# Mutating a minibinder against a Blautia integrase

The target is a site-specific integrase from Blautia, possibly just one domain of it.

Target sequence: MSRKKAKKILFFSKTLDFLEHYLPEQSLKSRNTIETYRDALTVFRRYVTDTMNLSLRTFGFEDCTHEFLLSYIELLHKNGNSETTCNNRLAAIRAYLWYAADCDISLQSAALTASRVPFLKAPKLTREVIPDDALKALLSAHRILR

Starting binder sequence: MSEEEKEYLGLIREDDEPWIVLYIAETANEMEEEGKDPEKIEFLRKLANALEEAIEAVPEEDKEEFYKLFALVIFPIRRLVRRLRA

The predicted pose of the binder on its target:
Amino acid sequence: MSRKKAKKILFFSKTLDFLEHYLPEQSLKSRNTIETYRDALTVFRRYVTDTMNLSLRTFGFEDCTHEFLLSYIELLHKNGNSETTCNNRLAAIRAYLWYAADCDISLQSAALTASRVPFLKAPKLTREVIPDDALKALLSAHRILR
Amino acid sequence: MSEEEKEYLGLIREDDEPWIVLYIAETANEMEEEGKDPEKIEFLRKLANALEEAIEAVPEEDKEEFYKLFALVIFPIRRLVRRLRA
């Protein structure tokens, strides 16, 4: 007697609607906030394909385990991203997964799993103001590295 | 094209193309589970594969221009896919 295998729902299959419809039209997020989520999901997608050498056509929600996300966040931190940036990356993935769970209840366990990945503790830093000329120079390079 | 669509096309980046491909591929899978029209399912799968192949074939030096043009068709393609799903 064999168990029925669960069908794999592609992890990034809901990203287009999340970014282009849900966030702007239903959740009413600002353009800057939407771009933050877009960046986070893009970086995670590149981790899946370029670092883990996995196919987007086979990477499902069930493959995004607690250990998978821990390894992702640890690598981001080791690569020089601040704790605040790493936490923002994780928060965006959690938001996407809760959106996906709202669309399809079978995805609720993936959202709960991601919710249990702990945030990194950020050090206290004195805030610095970026001069307008430096900001304009960064924007005129048309890419902002993170 | 609406002003909102034009604004969002201005936010679309060089590597946003996989989102529509995966959306289409999953839509075809969902339609198959629901027992919907097999000809529409086959079209969507061919569309996803053709878009993926086109994206992968672009030379690195041409990718920025390709992505700007691709951004113009993302919403029309999504509207077509939603219509076929209905």

Every structure and binding effect here is a model prediction, and none is an experimental finding.

1. Does phenylalanine in place of the binder's Trp19 damage binding? It does, severely, and the model finds no convincing complex. From helix 2, tryptophan rests against target Phe12, Thr15, Leu16, Leu19, Leu41, Thr42 and Arg45. Phenylalanine is smaller and cannot donate a hydrogen bond, so it may suit this partly polar pocket poorly.

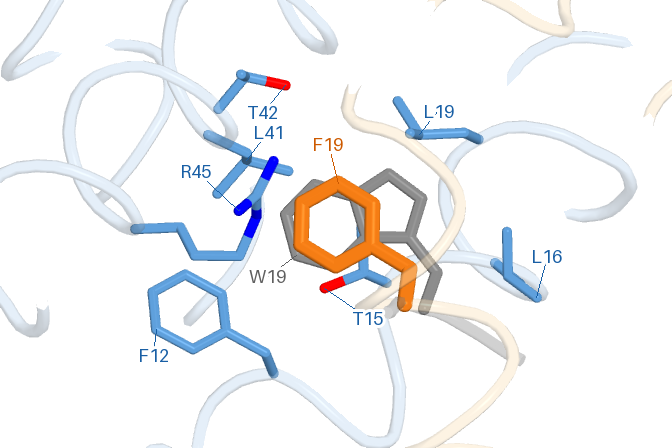
Phenylalanine in place of Trp19 near target Phe12, Leu16 and Leu41, with the old side chain gray, the new one orange and target residues blue. Here and below, any dashes link polar atoms that lie close in one sampled model; only those that persist from model to model count as bonds in the text.

2. Is the binder improved by isoleucine in place of Asp15? It appears not; predicted binding falls sharply, with no reliable placement. This helix 2 aspartate forms salt bridges with target Arg45 and Arg46 and a backbone hydrogen bond to Arg45. Isoleucine offers those positive charges no partner.

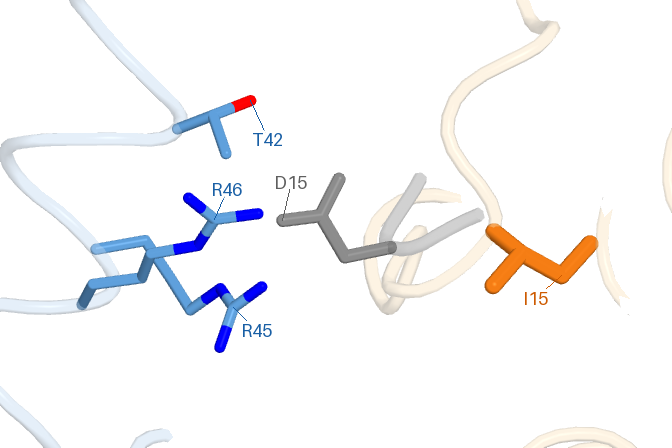
Isoleucine in place of Asp15, beside target Thr42, Arg45 and Arg46.

3. With lysine in place of the binder's Glu33, is binding stronger or weaker? Much weaker, by prediction, and the docking becomes uncertain. The helix 2 glutamate pairs with target Lys7, which a second lysine would probably repel.

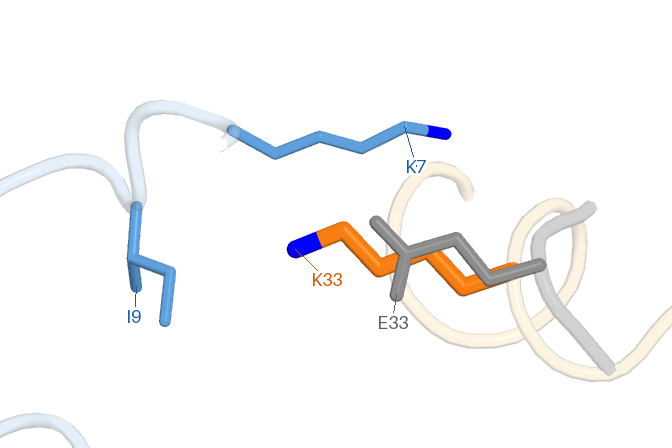
Lysine in place of Glu33, laid onto the earlier pose near target Lys7 and Ile9.

4. Does glutamine in place of the binder's Glu26 harm binding? No, predicted binding improves greatly, making this the best design so far. Both residues lie against target Ile9 and Ser13 and hydrogen-bond to the backbone of target Leu10, but a neutral amide may be easier to bury there. Elsewhere, binder Leu22 reaches target Arg57, while binder Asp15 loses its salt bridge to target Arg45.

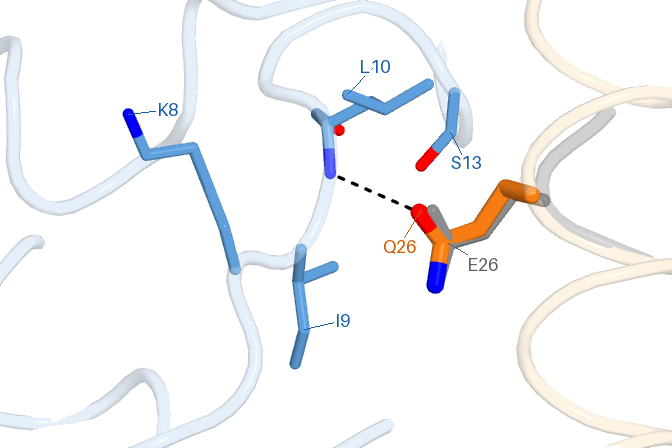
Glutamine in place of Glu26, beside target Ile9, Leu10 and Ser13.

5. Does phenylalanine in place of Leu22 improve the binder? It appears not; modelled binding worsens. Both side chains meet target Phe12, Leu56 and Arg57 from helix 2, so the contacts alone give no explanation. The ring may be too bulky.

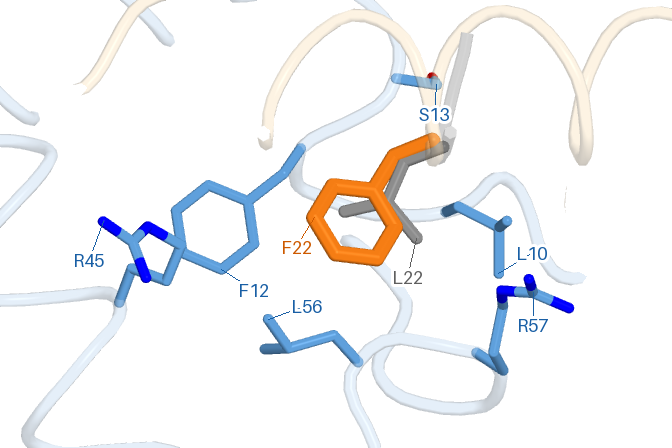
Phenylalanine in place of Leu22, near target Phe12, Leu56 and Arg57.

6. Which word fits binding with phenylalanine in place of the binder's Tyr23, stronger or weaker? Neither; the prediction is about equal, and tyrosine stays. Either ring only grazes target Ser13 and Asp17, suggesting that the hydroxyl contributes little.

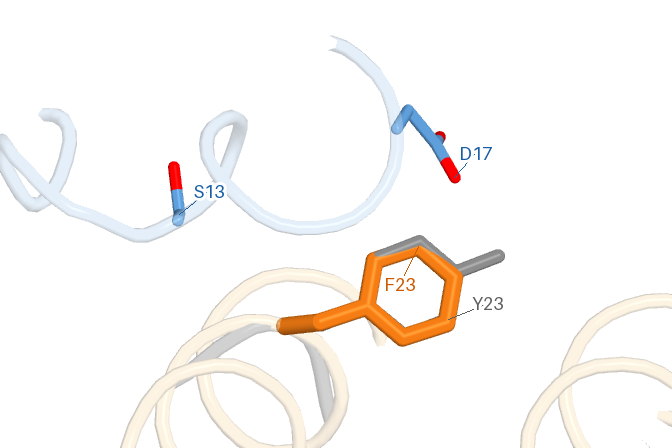
Phenylalanine in place of Tyr23, near target Ser13 and Asp17.

7. Do alanine in place of the binder's Leu9 and glutamate in place of its Pro18 damage binding? They do; predicted binding suffers badly. Position 9, in helix 1, has no steady target contact either way, and glutamate leans on target Arg45 as proline does. Lost rigidity or altered internal packing could be responsible, but this variant cannot separate the mutations.

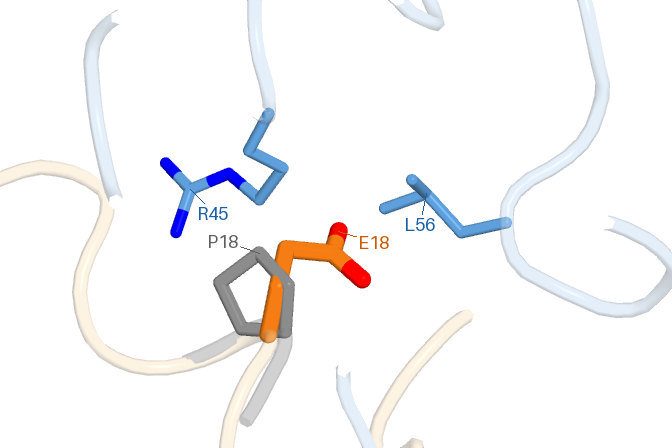
Glutamate in place of Pro18, near target Arg45 and Leu56.

8. Is the binder improved by isoleucine in place of Leu11 together with methionine in place of Gln26? Apparently not; predicted binding is far worse, with no dependable complex. Leucine in helix 1 touches target Arg31, and glutamine bonds to the target's Leu10 backbone. Either mutation could be to blame.

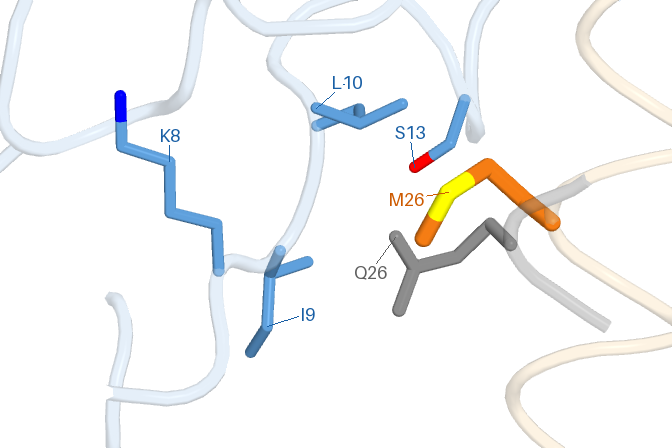
Methionine in place of Gln26, near target Ile9, Leu10 and Ser13.

9. Is binding stronger or weaker with only methionine in place of the binder's Gln26? Far weaker in the model, again without a settled placement. This mutation therefore suffices for the loss, probably because methionine cannot replace the hydrogen bond to target Leu10.

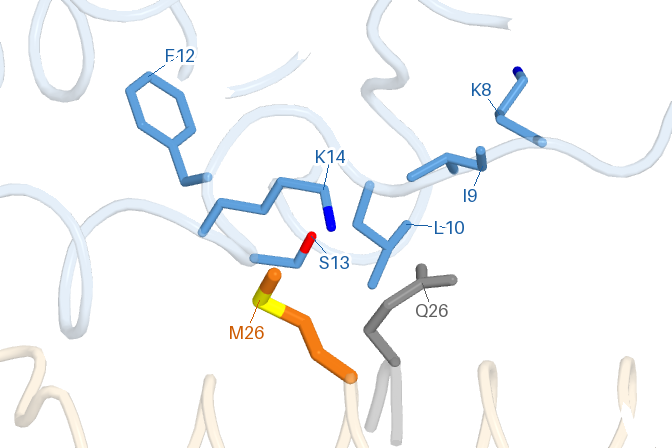
Methionine in place of Gln26, laid onto the earlier pose beside target Ile9, Leu10 and Ser13.

10. Does tyrosine in place of the binder's Glu33 hurt binding? It doesn't; predicted binding is stable, and glutamate stays. In the best design so far, glutamate simply rests against target Lys7, as tyrosine does. The earlier trouble with lysine thus looks more like repulsion than a missing salt bridge.

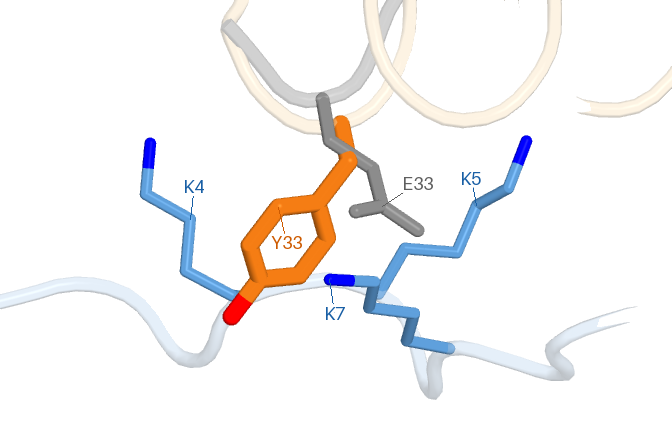
Tyrosine in place of Glu33, near target Lys4, Lys5 and Lys7.

11. Does the binder benefit from lysine in place of Ala48? It seems not; computed binding drops steeply, and no clear arrangement emerges. This helix 3 alanine just brushes target Arg57, where a long, positive side chain could both crowd and repel.

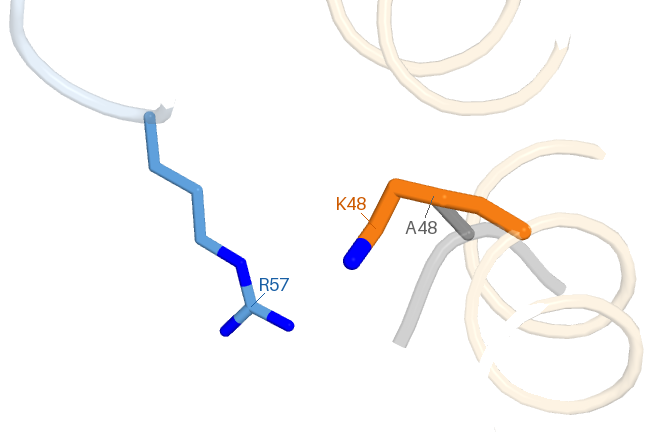
Lysine in place of Ala48, beside target Arg57.

12. Stronger or weaker: what does histidine in place of the binder's Ile20 do to binding? Stronger, the model says, and this becomes the best design so far. Histidine keeps the contact with target Leu16, so the gain may be indirect. Binder Tyr23 now meets that leucine too, binder Asp15 regains its bridge to target Arg45, and binder Arg78 switches its pairing from target Asp17 to Glu20.

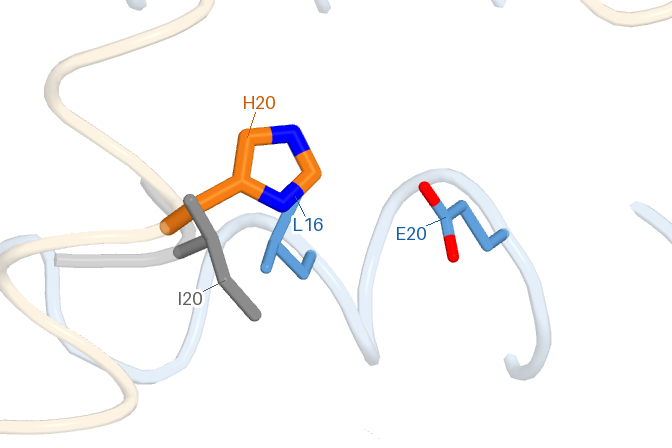
Histidine in place of Ile20, near target Leu16 and Glu20.

13. Does asparagine in place of the binder's Pro18 damage binding? It does, heavily, in the prediction. Proline sits against target Arg45, whereas asparagine touches target Leu56, and binder Arg13 loses its salt bridge to target Glu35. Proline may help shape the start of helix 2.

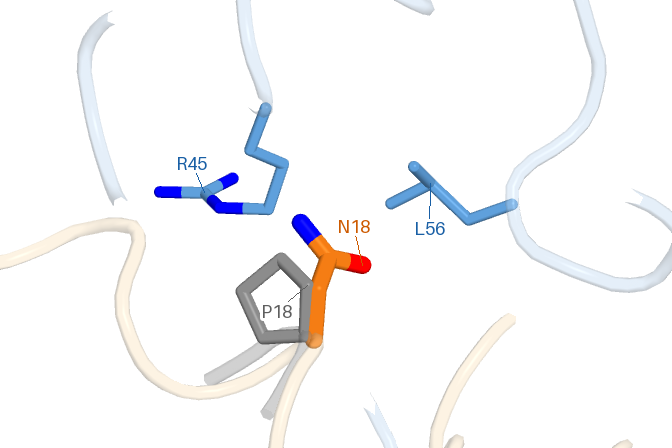
Asparagine in place of Pro18, near target Arg45 and Leu56.

14. Is the binder better with isoleucine in place of Leu9? It appears not; predicted binding hardly changes, and leucine stays. The two are similarly hydrophobic, and neither holds a lasting contact with the target.

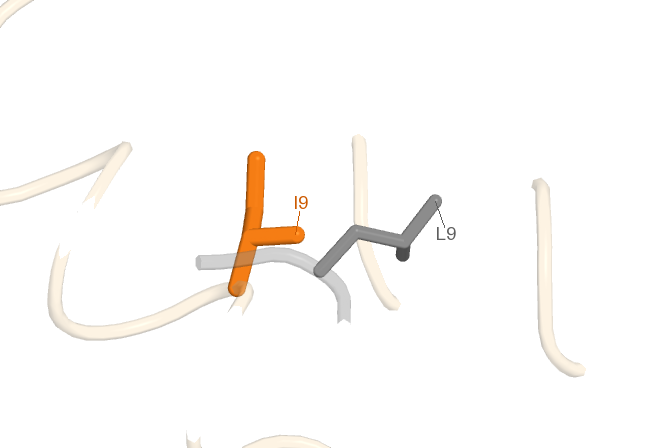
Isoleucine in place of Leu9, with no target residue close enough to draw.

15. Do lysine in place of the binder's Arg13 and glutamate in place of its Asp15 make binding stronger or weaker? Weaker, as modelled. The loop lysine still pairs with target Glu35, and glutamate with target Arg45 and Arg46, although binder Glu33 leaves target Lys7. Geometry may matter as well as charge, but neither mutation can be singled out.

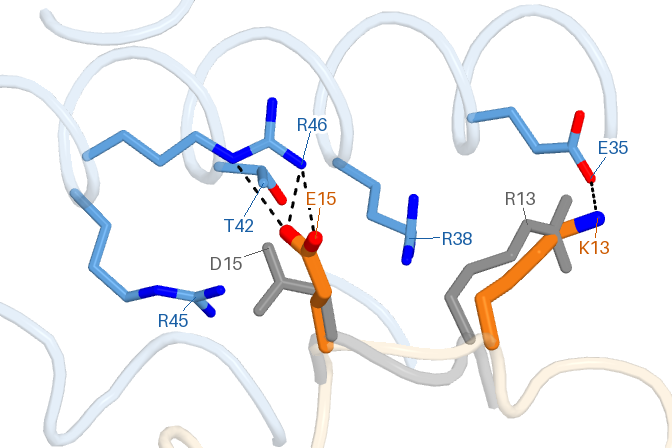
Lysine in place of Arg13 and glutamate in place of Asp15, near target Glu35, Arg38, Arg45 and Arg46.

16. Does binding suffer from glutamine in place of the binder's Leu11 plus methionine in place of its Glu52? Yes, the predicted loss is large. Position 11 gives up a backbone hydrogen bond to target Arg38 and merely skims target Arg31. In helix 3, methionine touches target Arg57 but cannot keep glutamate's salt bridge. Either loss could matter.

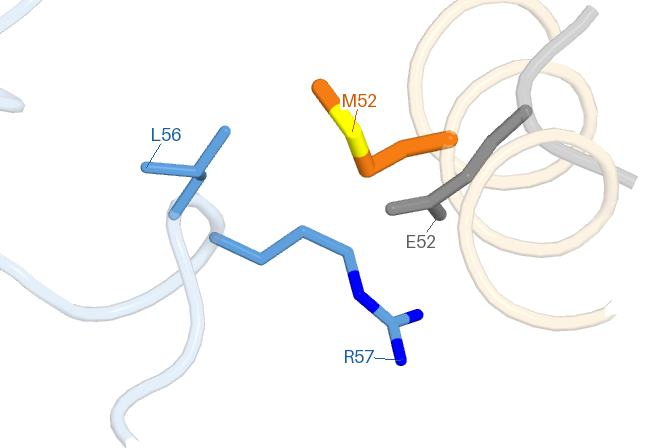
Methionine in place of Glu52, beside target Leu56 and Arg57.

17. Is the binder improved by tyrosine in place of Trp19 and serine in place of Leu22? It appears so; predicted binding strengthens, and the pair joins the best design so far. Tyrosine keeps much of tryptophan's packing and hydrogen-bonds to the backbone of target Leu41, which phenylalanine's side chain cannot do. Serine still touches target Phe12 and bonds to the target's Leu56 backbone, while binder Val21 takes over packing against target Leu56 and Arg57. The credit belongs to the pair.

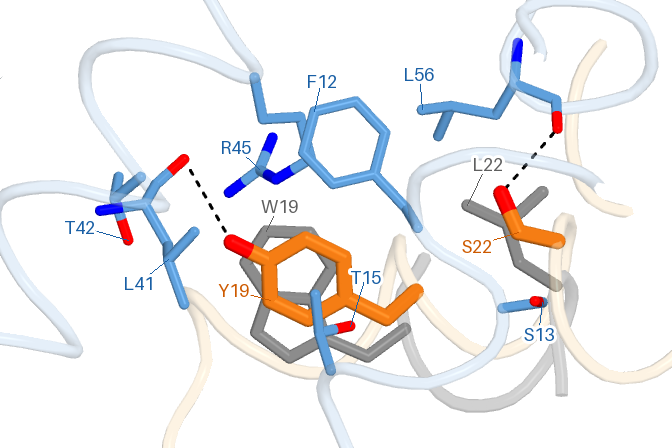
Tyrosine in place of Trp19 and serine in place of Leu22, near target Phe12, Leu41 and Leu56.

18. With phenylalanine in place of the binder's Tyr23 and arginine in place of its Ala48, is binding stronger or weaker? Much weaker by prediction, with no trustworthy docking. Tyrosine only grazes target Ser13 and Leu16, while alanine fits against target Arg57. Arginine is the likelier cause, since phenylalanine was tolerated earlier and lysine at 48 was not.

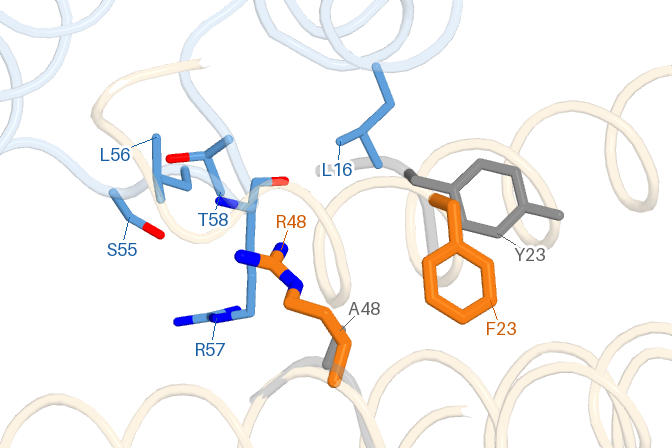
Arginine in place of Ala48 and phenylalanine in place of Tyr23, laid onto the earlier pose near target Leu16 and Arg57.

19. Does tryptophan in place of the binder's Glu52 damage binding? It does; predicted binding declines. Glutamate forms a salt bridge with target Arg57 and hydrogen bonds with target Ser55 and the Leu56 backbone. Tryptophan only lies against those leucine and arginine residues, and binder Tyr19 loses its bond to target Leu41. Bulk seems a poor substitute for this polar network.

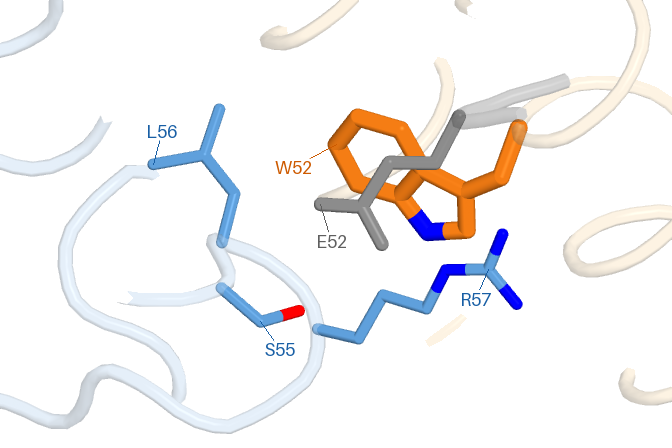
Tryptophan in place of Glu52, beside target Ser55, Leu56 and Arg57.

The best design overall is variant 17, which carries Tyr19, His20, Ser22 and Gln26 and is predicted to bind far better than the start.

Final binder sequence: MSEEEKEYLGLIREDDEPYHVSYIAQTANEMEEEGKDPEKIEFLRKLANALEEAIEAVPEEDKEEFYKLFALVIFPIRRLVRRLRA

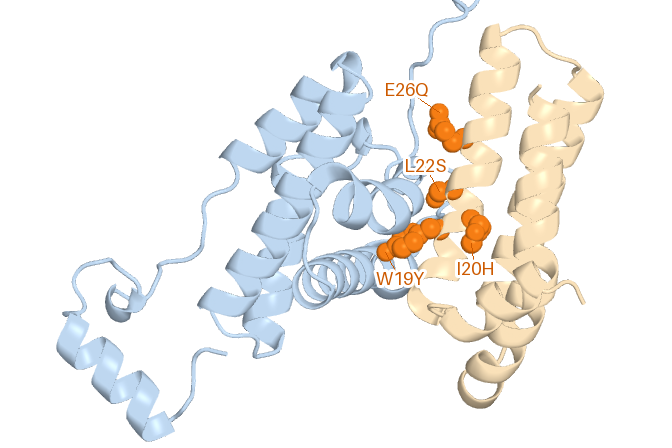
The final complex, with the target pale blue, the binder pale orange and side chains that differ from the start as orange spheres.

What does this target want from a binder? The predictions favor a helix 2 that combines packing with hydrogen bonds to the target's backbone. Binder position 19 suits an aromatic hydrogen-bond donor beside target Phe12 and Leu41, best as tyrosine paired with a small, polar serine at 22. They also favor glutamine at 26 facing target Leu10, histidine at 20 against target Leu16, and proline at 18 against target Arg45.

Around that core, the model prefers keeping the charge pairs: binder Arg13 with target Glu35, binder Asp15 with target Arg46, and binder Glu52 with target Arg57. It disfavors positive side chains at binder positions 33 and 48, phenylalanine at 19 or 22, and hydrophobic replacements for the polar residues at 15, 26 and 52.